The binder covered a surface of the target, a DUF2750 domain-containing protein from Betaproteobacteria, where strands and loops met a helical stretch. Tryptophan, leucine and methionine side chains offered nonpolar contact there, among charged and polar neighbours.

Target sequence: MEKSYSLNRQQFQAISALASHQRYRHFIGRVSDWEFVWGLRNEDGWVTASDNSGNLVSPFWPHPDYATACAGSEWAGNSPASIEIHHFLSRWLPGMEKDGMLAAVFPTPTMQGVIVSPRQLQRDIEEELSHLE

Starting nanobody sequence: EVQLVESGGGLVQAGGSLRLSCAASGFTFSSSRMYWYRQAPGKQRVVVASISSSGVIWYSNSVKGRFTISRDNAKNTVYLQMNSLKPEDTAVYYCARLSSRDDYRRLHWGQGTQVTVSS

The two are predicted to dock like this:
Amino acid sequence: MEKSYSLNRQQFQAISALASHQRYRHFIGRVSDWEFVWGLRNEDGWVTASDNSGNLVSPFWPHPDYATACAGSEWAGNSPASIEIHHFLSRWLPGMEKDGMLAAVFPTPTMQGVIVSPRQLQRDIEEELSHLE
Amino acid sequence: EVQLVESGGGLVQAGGSLRLSCAASGFTFSSSRMYWYRQAPGKQRVVVASISSSGVIWYSNSVKGRFTISRDNAKNTVYLQMNSLKPEDTAVYYCARLSSRDDYRRLHWGQGTQVTVSS
């Protein structure tokens, strides 16, 4: 079973070049439609960064190719791994919210992702899912 | 089941040093990323240092150059050597471990150890 949509080089380049708020909206649409979220991980666990205020921040992507593009430099040695959307909504985001962790939605090698609370991300995905009924 | 026990806190004058220890059990320590957090009075708990299982280290800008994180996998222990302490380092220091479960993302915390830096 495929966990991700088809993504060619032209689409990859075009979407990667969007401004962060446009990539955020794209993320919401794609993860709602395809029902998988992607992160980076190795045997130690999932990639997690820290911001200047001392918050843990977890990055997420709508497709493994975008995650792979970010698996260089500080994140070298990590590979894309999927999270099923209902586990993301019911387990991941509530747990992150309880511990004060943030999400970085759709960073690229050159651009920051949108930094958002897990609660807000959960609301945005749930709203989008309601439109697909 | 996961247990993290911090020790080594205390009262110290500015410019002084302390070494914190965190004894860990209930998980595979050698494959886990470990964190030190601190919570100053009236403030949120914030991460100050981390160390991966392979020894990759991160420090917040507020402690970089003064604090050193290390681990001893044989003793299931993570350390924080704190040098050149300042009054603003006064906080409860917590050891933490991020869960590696695929369907769950939570931190496990110790009870904390108080560090007080007097001027």

Every structure and outcome here came from computation, not from experiment. Numbering runs sequentially along each chain rather than by an antibody scheme. All substitutions were in the nanobody, each made on the best design so far, called the parent.

## Mutant 1: positions 52 and 53

Grafting Ser52 to His and Ser53 to Gly onto CDR2 loosened the predicted grip, so the parent stayed. Ser53 had hydrogen-bonded to target Asp44, which Ser52 only grazed. The mutant could not be placed reliably, but losing that hydroxyl bond may have contributed.

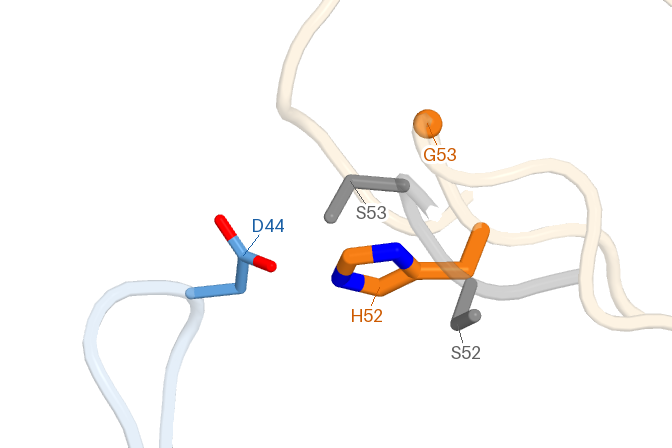
Ser52 to His and Ser53 to Gly beside target Asp44, with old side chains gray, new ones orange and target residues blue. These views use one predicted model apiece and draw its polar contacts as dashes; the text counts only contacts that most of the models share.

## Mutant 2: positions 58 and 105

With Trp58 to Tyr in CDR2 and Arg105 to Gly in CDR3, expected binding fell far below the parent's. Trp58 had rested on target Ser50, and Arg105 on target Trp46, Trp92 and Met96. No dependable pose emerged; glycine may have left that nonpolar patch uncovered.

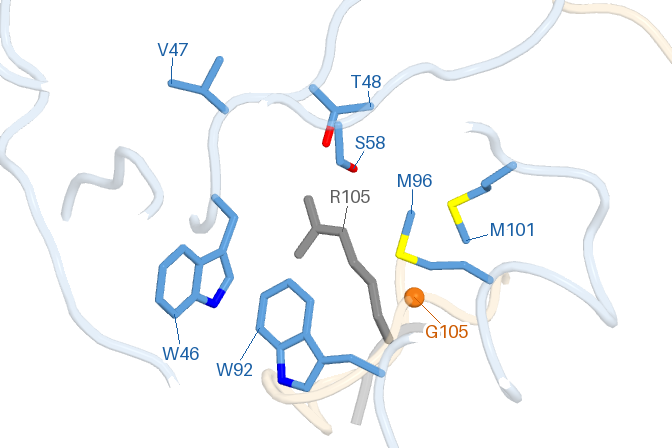
Arg105 to Gly, overlaid on the parent's pose, with target Trp46, Trp92 and Met96.

## Mutant 3: positions 35 and 104

Taking on Tyr35 to Asn in CDR1 and Tyr104 to Lys in CDR3 brought a large predicted loss of binding. The tyrosines had lain against target Leu56 and Arg91, respectively. The new contacts were uncertain, but asparagine offers leucine little nonpolar surface, and lysine could repel arginine.

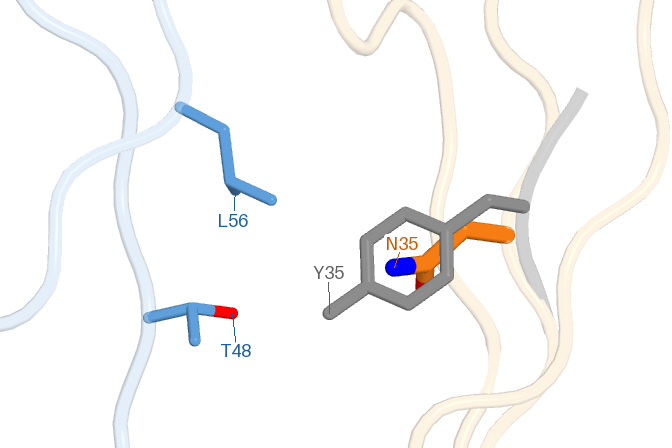
Tyr35 to Asn near target Thr48 and Leu56.

## Mutant 4: positions 102 and 105

With Asp102 to Gly and Arg105 to Pro present in CDR3, the modelled hold tightened, and this mutant became the parent. Position 102 traded a salt bridge with target Arg41 and a backbone hydrogen bond to target Trp92 for a backbone bond to target Trp46. Pro105 still touched both tryptophans and exchanged target Met96 for Thr48 and Met101.

The pose shifted, costing hydrogen bonds to target Asp44 and Gly54 while bringing binder Leu98 onto target Leu56. Glycine may have allowed a turn that proline stiffened, though neither was tested alone.

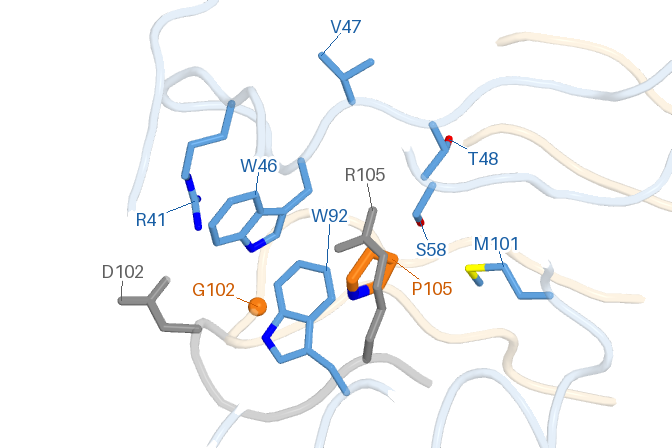
Asp102 to Gly and Arg105 to Pro with target Arg41, Trp46, Thr48 and Trp92.

## Mutant 5: positions 35, 100 and 103

Adding Tyr35 to Gln, Ser100 to His and Asp103 to Arg greatly weakened the predicted grip. In the parent, Tyr35 touched target Leu56, Ser100 sat against target Gly45 and Trp46, and Asp103 hydrogen-bonded to target His87. The mutant had no trustworthy placement; larger side chains may have crowded the closely seated CDR3.

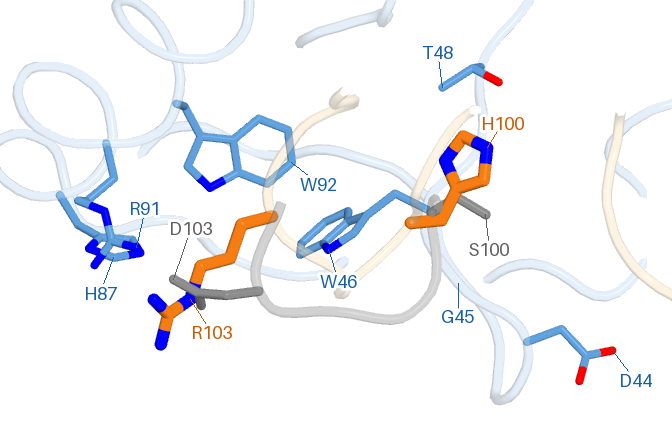
Ser100 to His and Asp103 to Arg, overlaid on the parent's pose, with target Gly45, Trp46 and His87.

## Mutant 6: positions 100 and 105

Once Ser100 to Leu and Pro105 to Leu were introduced, binding was expected to drop sharply. Ser100 had bonded backbone to backbone with target Trp46, and Pro105 had nestled against target Trp46 and Trp92. The new arrangement was unresolved, but branched leucines plausibly fitted these sites poorly.

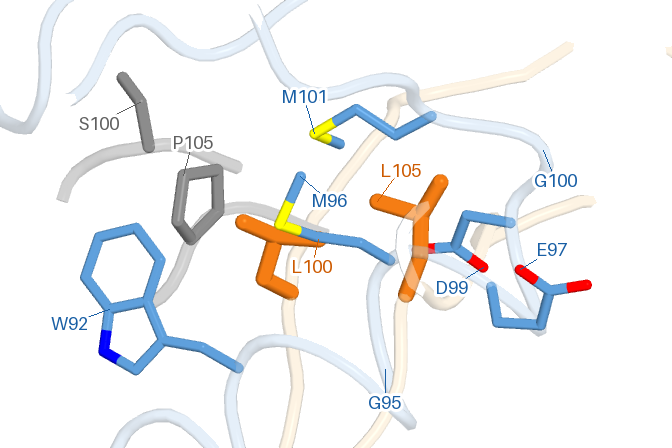
Ser100 to Leu and Pro105 to Leu, overlaid on the parent's pose, with target Trp92, Met96 and Met101.

## Mutant 7: positions 57, 58 and 104

When the binder took on Ile57 to Thr, Trp58 to Asp and Tyr104 to Pro, predicted binding improved greatly, and all three were carried forward. Position 57 made no lasting contact before or after. Trp58 had leaned on target Ser53 and Gly54, whereas Asp58 hydrogen-bonded to target Ser50.

Pro104 kept tyrosine's contacts with target Arg91 and Trp92, and binder Asp103 gained a hydrogen bond to that tryptophan while losing its backbone bond to target Trp46. Adjacent prolines may have preorganized CDR3, but the substitutions' contributions could not be separated.

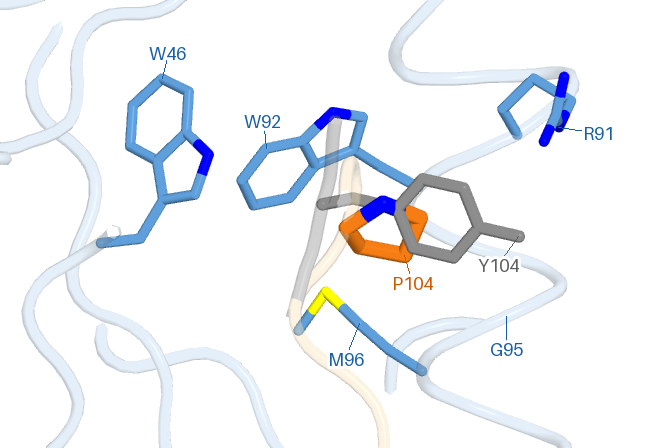
Tyr104 to Pro beside target Arg91 and Trp92.

## Mutant 8: positions 35 and 105

With Tyr35 to Val and Pro105 to Gly in place, the computed hold loosened severely. Tyr35 had covered target Leu56, and Pro105 had met target Trp46, Thr48 and Trp92. No reliable complex was obtained. Both substitutions removed nonpolar surface, and glycine probably made the loop floppier.

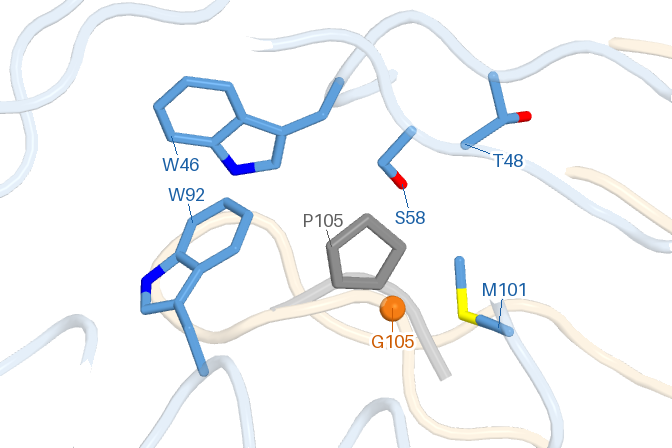
Pro105 to Gly with target Trp46, Thr48 and Trp92.

## Mutant 9: positions 100, 105 and 106

Grafting Ser100 to Met, Pro105 to Ala and Arg106 to Lys onto the parent left the predicted grip far weaker and the pose uncertain. Lysine kept the charge with which Arg106 had paired with target Asp99. Bulk beside target Gly45, or loss of the proline ring against the target's tryptophans, may therefore have mattered more.

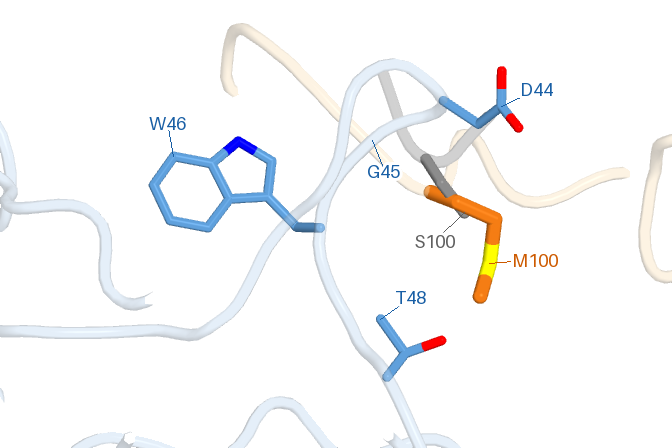
Ser100 to Met, overlaid on the parent's pose, with target Asp44, Gly45 and Trp46.

## Mutant 10: positions 35, 98 and 103

Once Tyr35 to Met, Leu98 to Phe and Asp103 to Gln were made, expected binding stayed about level, and the parent was kept. Met35 still touched target Leu56, and Phe98 added target Met101 to leucine's contacts with target Thr48 and Leu56. Gln103 lay against target Trp92 but lacked aspartate's hydrogen bonds to it and to target His87. Gains and losses may have cancelled.

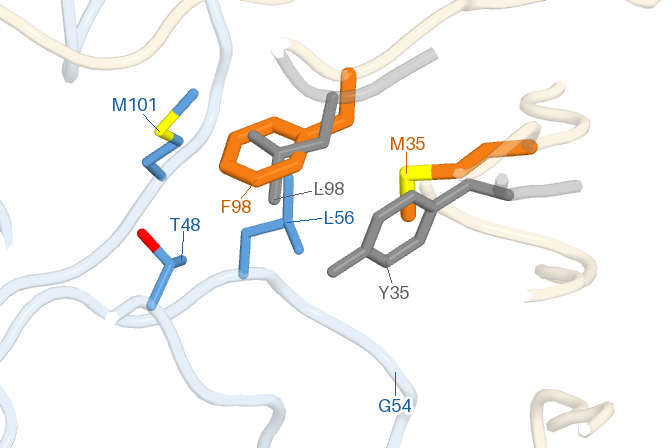
Tyr35 to Met and Leu98 to Phe with target Thr48, Leu56 and Met101.

## Mutant 11: positions 105 and 107

Adopting Pro105 to Trp and Leu107 to His caused a large loss of predicted binding, with no credible pose. Tryptophan was probably too big for proline's place against target Trp46 and Trp92. Leu107 had touched target Leu56 and Asp99, and the more polar histidine may have suited that leucine less well.

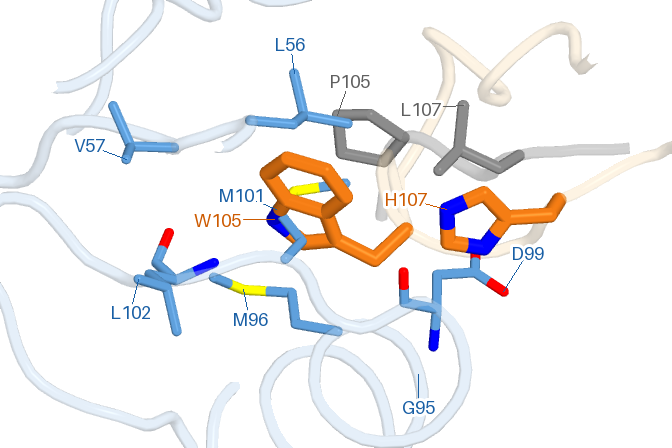
Pro105 to Trp and Leu107 to His, overlaid on the parent's pose, with target Leu56, Asp99 and Met101.

## Mutant 12: positions 104 and 107

With Pro104 to Met and Leu107 to Phe present, the modelled hold slackened greatly. Met104 kept target Trp92 but exchanged target Arg91 for Gly95, while Phe107 retained leucine's contacts and added target Met101. Binder Asp103 lost its bond to target Trp92, yet new backbone bonds formed to target Arg41 and Trp46. The contacts did not explain so large a decline.

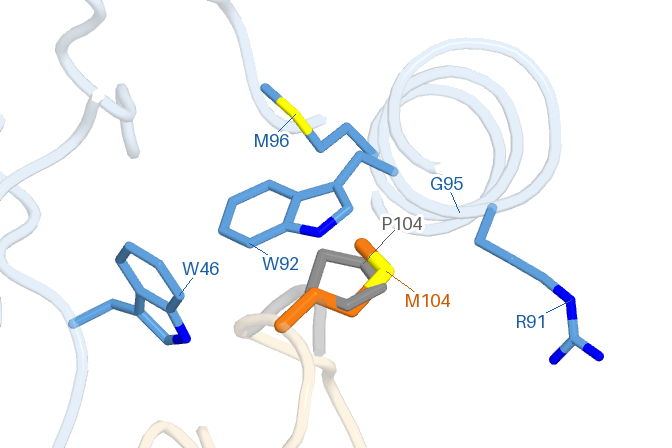
Pro104 to Met with target Arg91, Trp92 and Gly95.

## Mutant 13: positions 101 and 107

Putting Arg101 to Tyr and Leu107 to Arg into the parent loosened the predicted grip drastically. Although the mutant's placement was unclear, tyrosine could not reproduce Arg101's salt bridge with target Asp44, and Arg107 would have brought charge to a nonpolar contact with target Leu56.

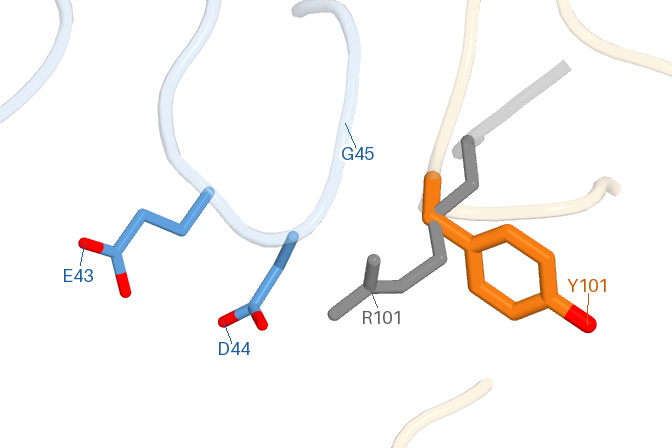
Arg101 to Tyr, overlaid on the parent's pose, with target Glu43, Asp44 and Gly45.

## Mutant 14: positions 33 and 99

With Arg33 to Gln in CDR1 and Ser99 to Asp in CDR3, binding was expected to increase, and this mutant became the parent. Arg33 had only brushed target Ser50, and neither Ser99 nor the new residues touched the target consistently.

Elsewhere, binder Ser100 gained a hydrogen bond to the backbone of target Asp44, and framework Trp109 gained one to target Asp99, while binder Asp58 lost its bond to target Ser50. The benefit was presumably indirect, perhaps through loop positioning.

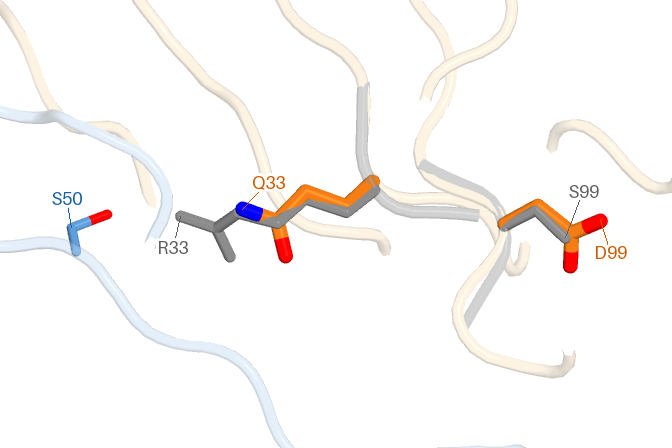
Arg33 to Gln and Ser99 to Asp with target Ser50.

## Mutant 15: positions 103 and 106

Taking on Asp103 to Glu and Arg106 to His left predicted binding essentially unchanged, so the parent stayed. Glu103 replaced hydrogen bonds to target His87 and Trp92 with a salt bridge to target Arg41 and contact with target Trp46 and Trp92. His106 lost the salt bridge to target Asp99 and hardly reached it. One ion pair may have compensated for the other.

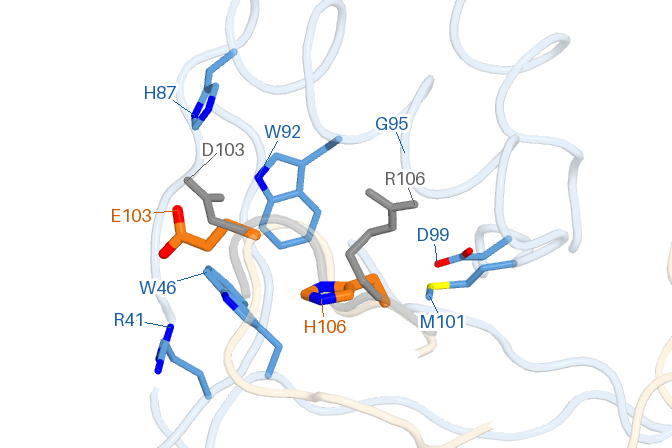
Asp103 to Glu and Arg106 to His with target Arg41, His87, Trp92 and Asp99.

## What the predictions favored

Mutant 14 was the best design, with far better predicted binding than the start. It carried Arg33 to Gln, Ile57 to Thr, Trp58 to Asp, Ser99 to Asp, Asp102 to Gly, Tyr104 to Pro and Arg105 to Pro.

Final sequence: EVQLVESGGGLVQAGGSLRLSCAASGFTFSSSQMYWYRQAPGKQRVVVASISSSGVTDYSNSVKGRFTISRDNAKNTVYLQMNSLKPEDTAVYYCARLDSRGDPPRLHWGQGTQVTVSS

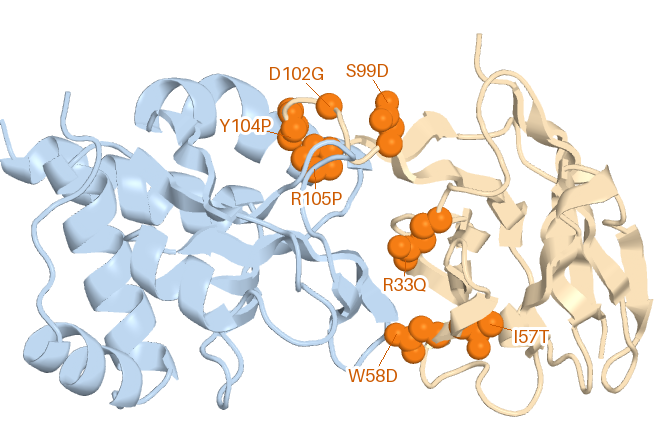
The final complex, with the target pale blue, the binder pale orange and side chains that differ from the start as orange spheres.

Because substitutions always came in groups, preferences at single positions remained inferences. The predictions favored an interface carried by CDR3, with small Ser100 and Gly102 bringing their backbones to target Trp46, Pro104 against target Arg91 and Trp92, and Pro105 against both tryptophans. Around target Leu56 they favored sizeable, largely nonpolar side chains: binder Tyr35, Leu98 and Leu107, with Met35 and Phe98 tolerated in one combination.

Polar partners completed the site, with binder Arg101 near target Asp44, binder Asp103 bonding to target His87 and Trp92, and binder Arg106 and Trp109 engaging target Asp99. Positions 103 and 106 allowed some exchange. The predictions disfavored mutants that added bulk at 100, replaced either proline once installed, put small or amide side chains at 35, or gave up leucine at 107.